The target is the catalytic domain of a D-isomer specific 2-hydroxyacid dehydrogenase from Thiohalomonas denitrificans.

Target sequence: MAMNVMVVDAGYLAGEADFPALEADRFGWSQYGETPVAEVPERCWRSHIVVTAATPLDAATLDALPKLKMVAVAGGECAHIDIEAAQSRGVAVCHVPETHPHKPADAERICHETVANINAFLRGEERNRVC

Starting antibody Fv, heavy then light chain, each numbered sequentially: VH: QVQLVQSGSEVKKPGASVKVSCKASGYSFTDAVFSWVRQAPGQGLEWMGWIIPETGYAKYGNNLQGRVTVTTDTSTATAYMEVRSLTSDDTAVYYCARWNVYDFDLILAVWGQGTLVTVSS VL: DVVMTQSPLSLPVTLGQPASISCRSSQSLVQFFGNAYLNWFQQRPGQSPRRLIYKASNRDSGVPDRFSGSGSGTTFTLKISRVEAEDVGIYYCMQSVILPLTFGQGTKVEIK

Folding the sequences together gives this model.
């Protein structure tokens, strides 16, 4: 089954970089520059994987995303994710250690490592997991 | 084949509540998102909201003013929709419809037969 | 909310002739895979709605091939190549990208 990936806040990345293609033969990809927290359920209800640099995902938001399997944090800090809620719901959370989305020099690594984390998840492997 | 069978028609007075049931068969109940759609006489379709049985998350249409509650009972494979504080404007046919979480191309692909709710004094 | 606007609202048709219904959304319905998540429903008199088309142009199983959908972005069309008596009813478009799900006003198709 092809996975749908939604980037909720691509505009938060300060540098110019693109997310590379996933290695899977078929996948859905969609992006927003920014997503108000209240709009995450409205936009992401079809998403299996959510990429977030700074947009919060709390327990109520996670409950609103019926197909969600993974959160890929586009950066090192995960304070905007309720890790315990994700873990209790079987939602994987990955990040990109030692990076920050507002550092332009980190943007290329964040995009590449975010996709690498997603590729590992789709292969059933753990990479850069926080839960 | 998946079937949705709704409870029978109801006549209510203004101020009362109505609870419509929708029983699902032919699939796992927790694999579905149940939507409720109503249609007033001679008018169009209005999405009222939905519930995700697995998580209990419910989202409602913006015009319902907190009067609608959707729920599920997994032990009986039944979804429910309740409208409180009924007025004559709530007279409508109420439909349940569903989506299969394994195939999101099936959004509102299966509909119940509808339940007429008439609100009159 | 995404506003869906249909035209015409009333469509008298001649048996055997083509019919065309338009639907416009207040924002793009394009999302995953470049698909536009626009659906078309038929409601025959006295019946529940029946989905005809999903993702703008894909016919559901059992839907006759005289029905076709087209369009992307914000503008969509449902066509009936040769109208039959059984096609009488109300046709609705619906977007399935952004909650709440929203329908067009409906187009009543009737034989003139």
């Amino acid at each position: 089954m092809a996975m749908n990936v939604m980037v909720v806040d691509a505009g938060y990345l300060a540098g110019e970089a693109d997310f590379p293609a996933l290695e899977a033969d078929r996948f859905g990809w969609s992006q927003y520059g920014e997503t108000p927290v209240a709009e995450v359920p409205e936009r992401c209800w079809r998403s299996h994987i959510v990429v977030t640099a700074a947009t919060p995902l709390d327990a109520a938001t996670l409950d609103a995303l019926p197909k969600l399997k993974m959160v890929a944090v586009a950066g090192g800090e995960c304070a905007h994710i309720d890790i315990e809620a994700a873990q209790s719901r079987g939602v994987a959370v990955c990040h990109v250690p030692e990076t920050h989305p507002h550092k332009p020099a980190d943007a290329e690594r964040i995009c590449h490592e975010t996709v690498a984390n997603i590729n590992a998840f789709l292969r059933g492997e753990e990479r850069n997991r926080v839960c | 084949q998946v079937q949705l069978v709704q409870s029978g028609s109801e006549v209510k007075k203004p101020g009362a509540s109505v609870k419509v049931s929708c029983k699902a068969s032919g699939y796992s109940f927790t694999d579905a998102v149940f939507s409720w759609v109503r249609q007033a006489p001679g008018q169009g379709l209005e999405w009222m909201g939905w519930i995700i049985p697995e998580t209990g998350y419910a989202k409602y249409g913006n015009n319902l003013q907190g009067r609608v509650t959707v729920t599920t009972d997994t032990s009986t494979a039944t979804a429910y929709m309740e409208v409180r504080s009924l007025t004559s404007d709530d007279t409508a046919v109420y439909y349940c419809a569903r989506w299969n979480v394994y195939d999101f191309d099936l959004i509102l692909a299966v509909w119940g037969q509808g339940t007429l709710v008439t609100v009159s004094s | 909310d995404v506003v869906m606007t249909q035209s015409p609202l009333s469509l008298p048709v001649t048996l055997g002739q083509p019919a065309s219904i338009s639907c416009r959304s207040s924002q793009s319905l394009v999302q995953f895979f470049g698909n536009a998540y626009l659906n078309w429903f038929q409601q025959r008199p006295g019946q529940s709605p029946r989905r005809l088309i999903y993702k703008a142009s894909n016919r559901d199983s059992g839907v006759p091939d005289r029905f076709s959908g087209s369009g992307s972005g914000t503008t969509f069309t449902l066509k009936i190549s040769r109208v039959e008596a059984e096609d009488v009813g109300i046709y609705y478009c619906m977007q399935s990208v952004i909650l709440p799900l929203t329908f067009g006003q409906g187009t009543k198709v009737e034989i003139k």

Every structure here, and every gain, loss or absence of change, is a computed estimate, not a measurement.

The first round places methionine in place of Phe32 in the light chain. Phe32 sits in CDR-L1, where its ring packs against the target's Asn4, Met6, Gly28, Trp29, Ser30 and Arg46. The replacement is predicted to leave the binder's hold on the target much looser than in the starting design, which remains the working design. The model does not place Met32 reliably, so its contacts cannot be read. A plausible reason is the loss of the aromatic ring from a broad, mixed surface.

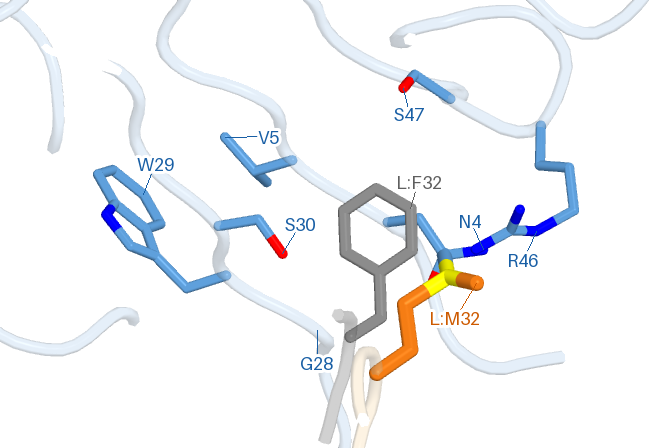
Light-chain methionine (orange) in place of Phe32 (gray), with the target's Asn4, Val5, Gly28, Trp29, Ser30, Arg46 and Ser47 in blue. In every panel, a dashed line is a polar contact in that particular model; the description keeps to bonds found in a majority of the models.

The next round changes the light chain by aspartate in place of Ser96. This CDR-L3 serine meets the target through a hydrogen bond from its backbone to Arg46. What follows for binding is, by prediction, a large enhancement, and Asp96 is carried forward. The backbone hydrogen bond stays, while the new side chain forms a salt bridge with Arg46 and packs on Trp45. The likely gain is a negative charge set against a positive one.

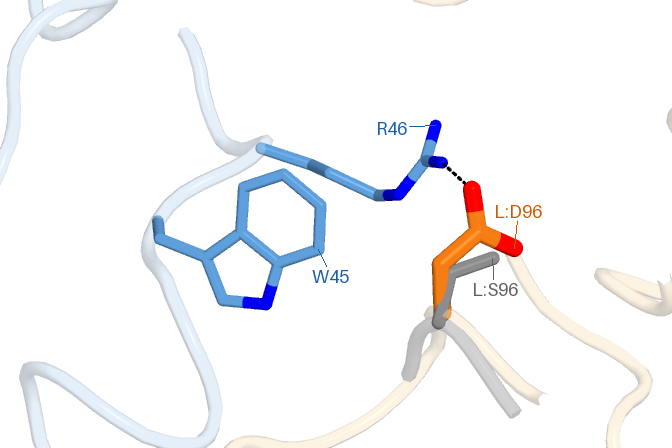
Light-chain aspartate in place of Ser96, with the target's Trp45 and Arg46.

Two replacements come together in this round: serine in place of heavy Ala109, and glutamate in place of light Phe33. Ala109, in CDR-H3, has no steady contact with the target. Phe33, in CDR-L1, packs on the target's Ala2, Met3, Arg26, Phe27 and Gly28. The binder is predicted to be tighter than the working design, and both replacements are kept. Ser109 still makes no steady contact; Glu33 retains packing on Ala2 and Phe27 and adds a salt bridge with Arg26. That charge pairing probably helps, but the two changes are not separated.

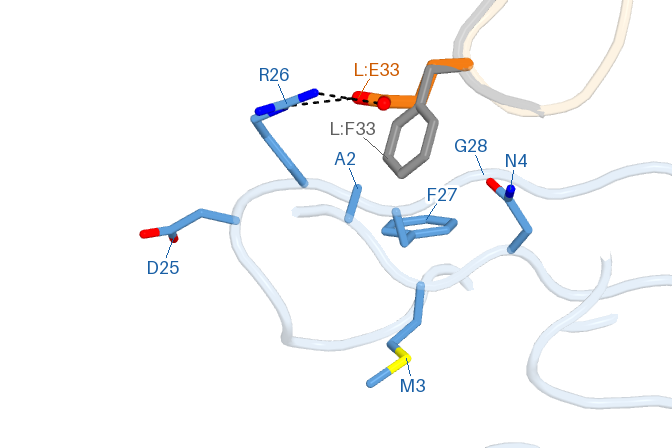
Light-chain glutamate in place of Phe33, with the target's Ala2, Met3, Asn4, Asp25, Arg26, Phe27 and Gly28.

Another pair follows: arginine in place of heavy Tyr57 and histidine in place of light Asp96. Tyr57, in CDR-H2, packs on the target's Pro41, Asp63 and Ala64; Asp96 holds Arg46 and Trp45 as described above. The predicted classification is strongly affinity-reducing, so neither replacement is kept. No reliable placement emerges for either new side chain. Losing the acid opposite Arg46 may contribute, but the pair leaves the blame unassigned.

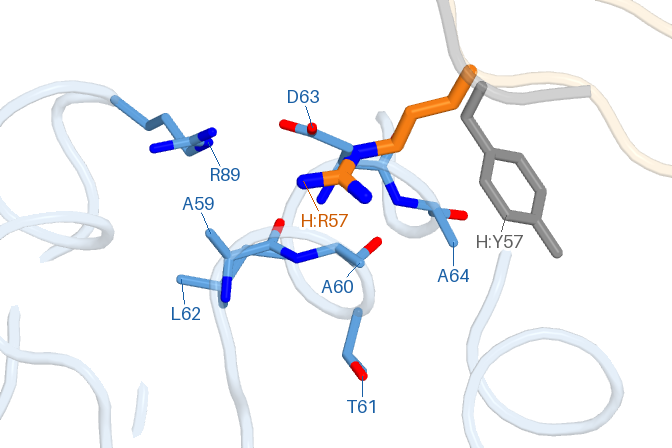
Heavy-chain arginine in place of Tyr57, laid onto the earlier design's pose, with the target's Ala59, Ala60, Thr61, Leu62, Asp63, Ala64 and Arg89.

This round puts phenylalanine in place of heavy Tyr102 and isoleucine in place of light Val97. Tyr102, in CDR-H3, only grazes the target's Met1 and Lys67, and Val97, in CDR-L3, lies lightly against Glu42, Trp45 and Arg46. Together they are predicted to leave the binder's hold as it was, and the working design stands. Phe102 still grazes Lys67, and Ile97 makes the same light contacts as valine. Small changes at such marginal positions would be expected to matter little.

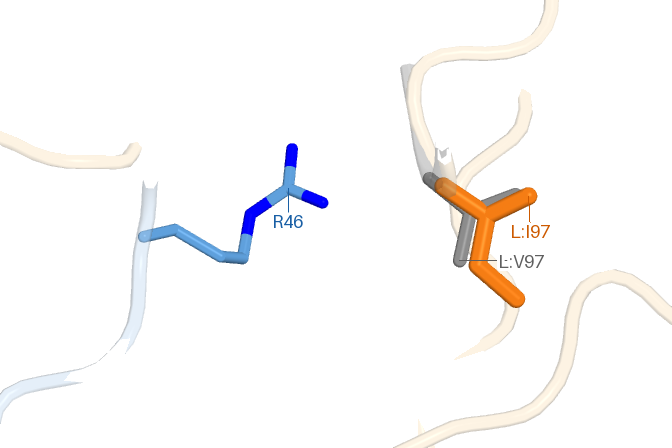
Light-chain isoleucine in place of Val97, with the target's Arg46.

The light chain is now changed by phenylalanine in place of Tyr37, a CDR-L1 residue that packs on the target's Arg46. What follows for binding is a predicted impairment, and the tyrosine is retained. Phe37 still packs on Arg46, but elsewhere light Glu33 loses its salt bridge with Arg26 and heavy Phe104 its packing on Lys67. Only a hydroxyl has been removed, so its polarity may matter, although the contacts at Arg46 do not show how.

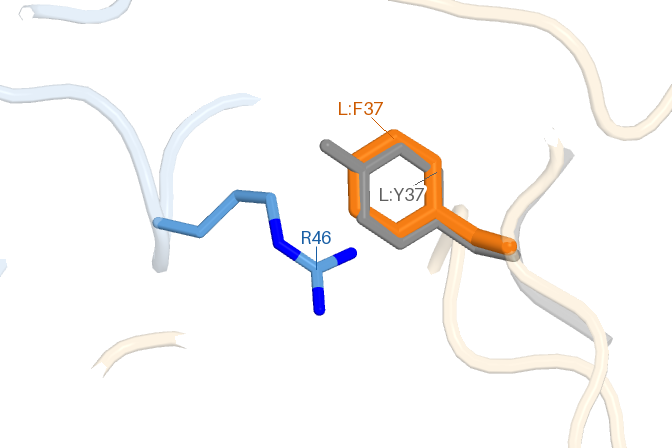
Light-chain phenylalanine in place of Tyr37, with the target's Arg46.

Here asparagine in place of heavy Thr55 is combined with histidine in place of light Leu99. Thr55, in CDR-H2, packs on the target's Asp63 and hydrogen-bonds to its backbone. Leu99, in CDR-L3, pairs backbone to backbone with Glu42 and packs on Glu42 and Trp45. The binder is likely much looser than the working design, by prediction, and both changes are dropped. Asn55 and His99 keep their packing and even add side-chain hydrogen bonds to Asp63 and Glu42, yet heavy Trp50 loses its packing on Trp45. The local contacts alone do not explain so large a loss.

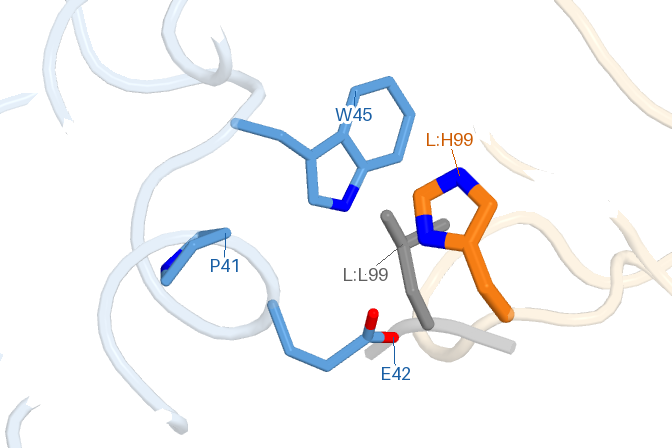
Light-chain histidine in place of Leu99, with the target's Pro41, Glu42 and Trp45.

Leu99 is then tested alone, with phenylalanine in its place; the leucine has the same Glu42 and Trp45 contacts as before. The predicted classification is again strongly affinity-reducing, and leucine stays. Phe99 packs on Trp45 but gives up both the packing and the backbone pairing with Glu42. The larger, rigid ring probably fits poorly where the backbone must come close.

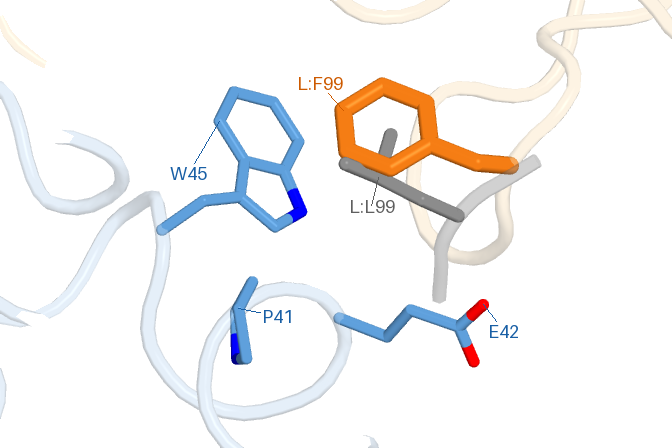
Light-chain phenylalanine in place of Leu99, with the target's Pro41, Glu42 and Trp45.

Arginine in place of heavy Tyr57 returns, this time without a partner. The tyrosine packs on the target's Pro41, Asp63 and Ala64. The replacement is predicted to leave the hold looser than in the working design, so Tyr57 remains. Arg57 gains a salt bridge with Asp63 but loses Pro41 and Ala64, while neighboring Thr55 loses its contacts with Asp63. The new charge pair apparently does not repay the lost aromatic packing and the disturbance beside it.

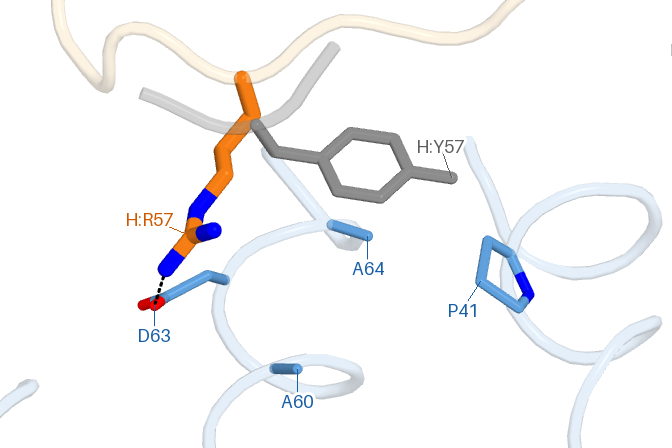
Heavy-chain arginine in place of Tyr57, with the target's Pro41, Ala60, Asp63 and Ala64.

The binder is next changed by histidine in place of light Gln31. This CDR-L1 glutamine hydrogen-bonds through its side chain to the target's Tyr32. What follows for binding is a large predicted impairment, and Gln31 is kept. His31 packs on Ser30 instead, and the hydrogen bond to Tyr32 disappears. Loss of that polar contact is the likeliest visible cause.

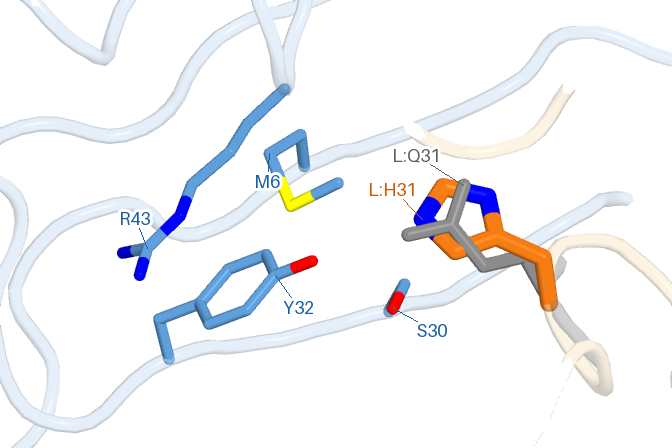
Light-chain histidine in place of Gln31, with the target's Met6, Ser30, Tyr32 and Arg43.

Two light-chain replacements are paired here: glutamate in place of Phe32 and tyrosine in place of Asp96. Phe32 packs on the target's Asn4, Met6, Gly28, Ser30 and Arg46, with backbone hydrogen bonds to Trp29 and Ser30. Asp96 packs on Trp45 and engages Arg46 through its backbone and its charge. The binder is likely far looser than the working design, as modelled, and neither change is adopted. Neither new side chain is placed reliably. The pair removes an aromatic ring and an acid at once, and either loss could plausibly hurt.

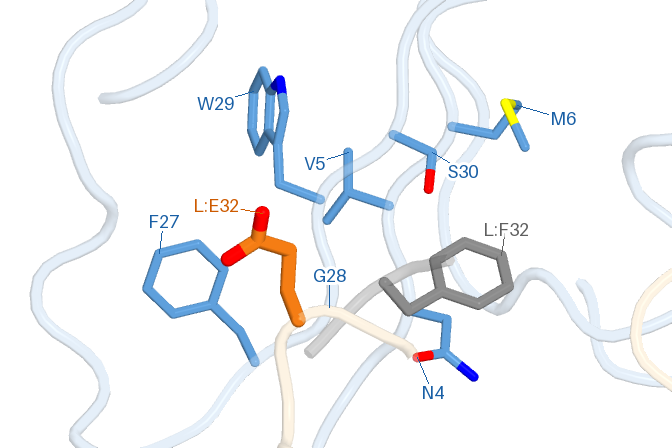
Light-chain glutamate in place of Phe32, with the target's Asn4, Val5, Met6, Phe27, Gly28, Trp29 and Ser30.

This round joins isoleucine in place of heavy Val33 with glutamate in place of heavy Phe104. Val33, in CDR-H1, makes no steady contact with the target; Phe104, in CDR-H3, packs on Trp45, Arg46 and Lys67. The predicted classification is affinity-enhancing, and both enter the working design. Ile33 now packs on Pro66, while Glu104 trades its predecessor's packing for a salt bridge with Arg46. Longer nonpolar reach and added negative charge are both plausible sources of the gain, which the pair does not divide.

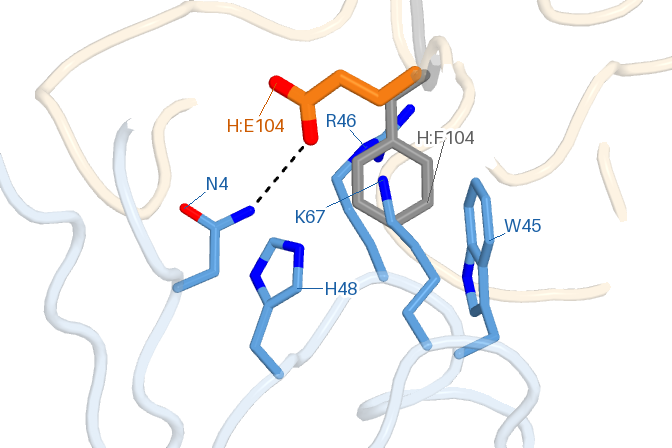
Heavy-chain glutamate in place of Phe104, with the target's Asn4, Trp45, Arg46, His48 and Lys67.

Light Phe32 is revisited with tyrosine in its place. The phenylalanine packs on the target's Asn4, Val5, Met6, Gly28, Ser30 and Arg46, and its backbone bonds to Trp29 and Ser30. The replacement is predicted to leave the hold as it was, and phenylalanine stays. Tyr32 preserves all these contacts and adds a hydrogen bond to Ser47, while heavy Val101 loses its backbone hydrogen bond to Lys67. Keeping the aromatic ring probably explains the tolerance.

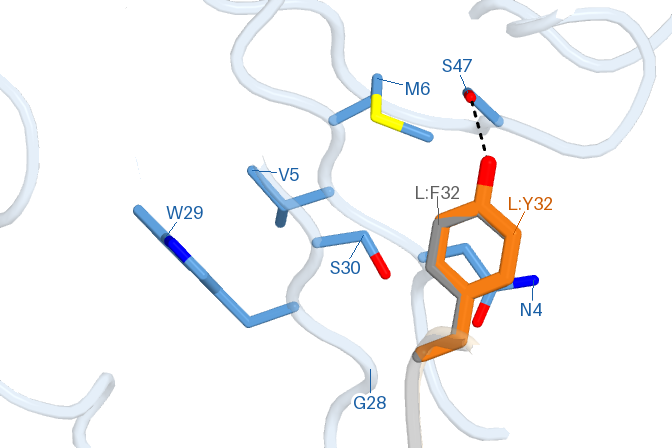
Light-chain tyrosine in place of Phe32, with the target's Asn4, Val5, Met6, Gly28, Trp29, Ser30 and Ser47.

The binder is changed by arginine in place of heavy Glu104 together with serine in place of light Glu33. The first glutamate forms a salt bridge with the target's Arg46; the second forms one with Arg26 and packs on Phe27. What follows for binding is a large predicted impairment, and both glutamates remain. The model settles on no dependable placement for Arg104 or Ser33. Removing both acids, and setting arginine near arginine, would be expected to cost binding, though the shares are unknown.

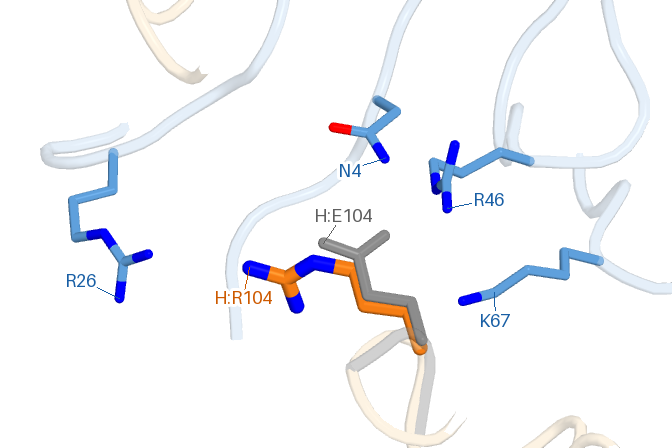
Heavy-chain arginine in place of Glu104, laid onto the earlier design's pose, with the target's Asn4, Arg26, Arg46 and Lys67.

Two neighbors in CDR-H3 change next: tyrosine in place of heavy Trp99 and isoleucine in place of heavy Val101. Trp99 packs on the target's Trp45 and Lys67; Val101 packs on Pro66 and makes a backbone hydrogen bond to Lys67. The binder is likely on par with the working design, by prediction, which is left unchanged. Tyr99 keeps the packing and adds a hydrogen bond to Lys67, whereas Ile101 touches Pro66 and Lys67 only lightly. These gains and losses may offset each other.

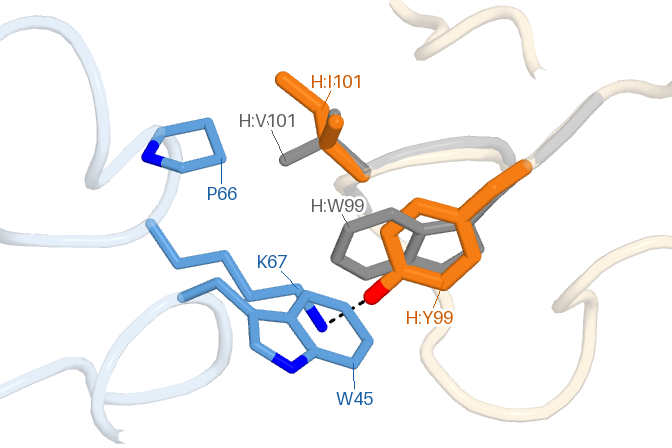
Heavy-chain tyrosine in place of Trp99 and isoleucine in place of Val101, with the target's Trp45, Pro66 and Lys67.

Light Leu99 now receives tryptophan in its place. As before, the leucine packs on the target's Glu42 and Trp45 and pairs with the Glu42 backbone. The predicted classification is strongly affinity-reducing, and leucine is retained. Trp99 still packs on both residues, but the backbone pairing is gone. Its much greater bulk is the probable reason.

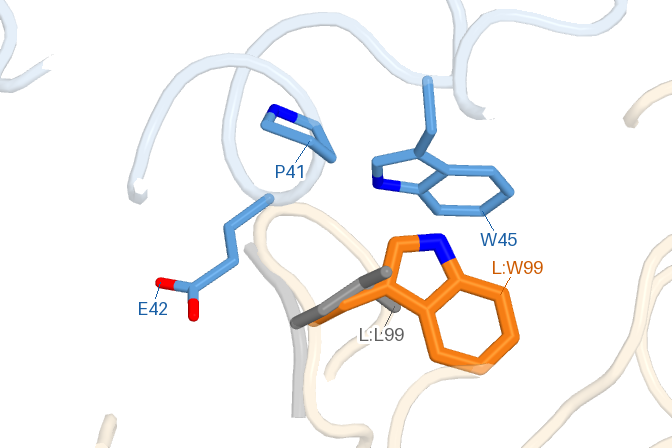
Light-chain tryptophan in place of Leu99, with the target's Pro41, Glu42 and Trp45.

Phenylalanine in place of heavy Trp50 follows, in CDR-H2, where the tryptophan packs on the target's Trp45. It is predicted to leave the hold far looser than in the working design, and Trp50 stays. Phe50 has no steady contact with the target, and heavy Trp99 loses its packing on Lys67. The smaller ring probably cannot fill the same space.

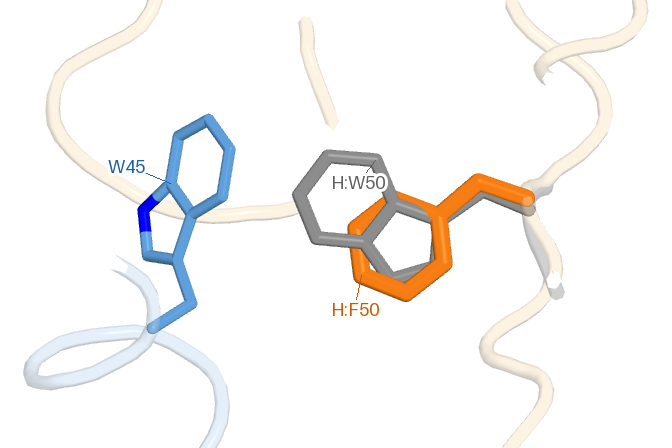
Heavy-chain phenylalanine in place of Trp50, with the target's Trp45.

The best design therefore carries heavy Ile33, Glu104 and Ser109 with light Glu33 and Asp96, and is predicted to bind far more tightly than the start.

Best design, heavy then light chain: VH: QVQLVQSGSEVKKPGASVKVSCKASGYSFTDAIFSWVRQAPGQGLEWMGWIIPETGYAKYGNNLQGRVTVTTDTSTATAYMEVRSLTSDDTAVYYCARWNVYDEDLILSVWGQGTLVTVSS VL: DVVMTQSPLSLPVTLGQPASISCRSSQSLVQFEGNAYLNWFQQRPGQSPRRLIYKASNRDSGVPDRFSGSGSGTTFTLKISRVEAEDVGIYYCMQDVILPLTFGQGTKVEIK

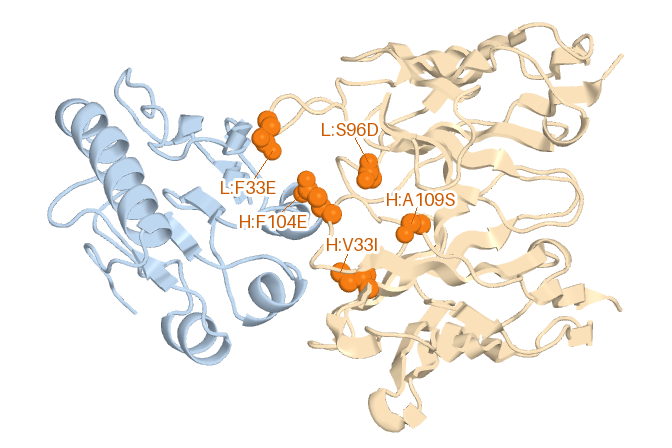
The whole final complex, with the target in pale blue, the binder in pale orange and the side chains that differ from the start as orange spheres.

The predictions favor a binder that meets this target's basic patch with acids and its Trp45 surface with well-fitted nonpolar groups. Light Asp96 has the clearest support, since it was tested alone and pairs with Arg46. Light Glu33 toward Arg26 and heavy Glu104 toward Arg46 follow the same logic, but each arrived with a second change. Arginine at heavy 104 looks unwise, though it too was tested only in a pair.

Light position 32 wants an aromatic ring: phenylalanine and tyrosine serve equally, while methionine does not. Light Leu99 should stay, as phenylalanine and tryptophan both fail in the model, and histidine fares badly in a pair. Heavy Trp50 needs its full size against Trp45. Heavy Tyr57 is better than arginine despite nearby Asp63, and light Gln31 and Tyr37 are best left alone. Heavy Ile33 against Pro66 is promising but unisolated. A new hydrogen bond or salt bridge is worth little, on these predictions, if it disturbs the packing or backbone contacts around it.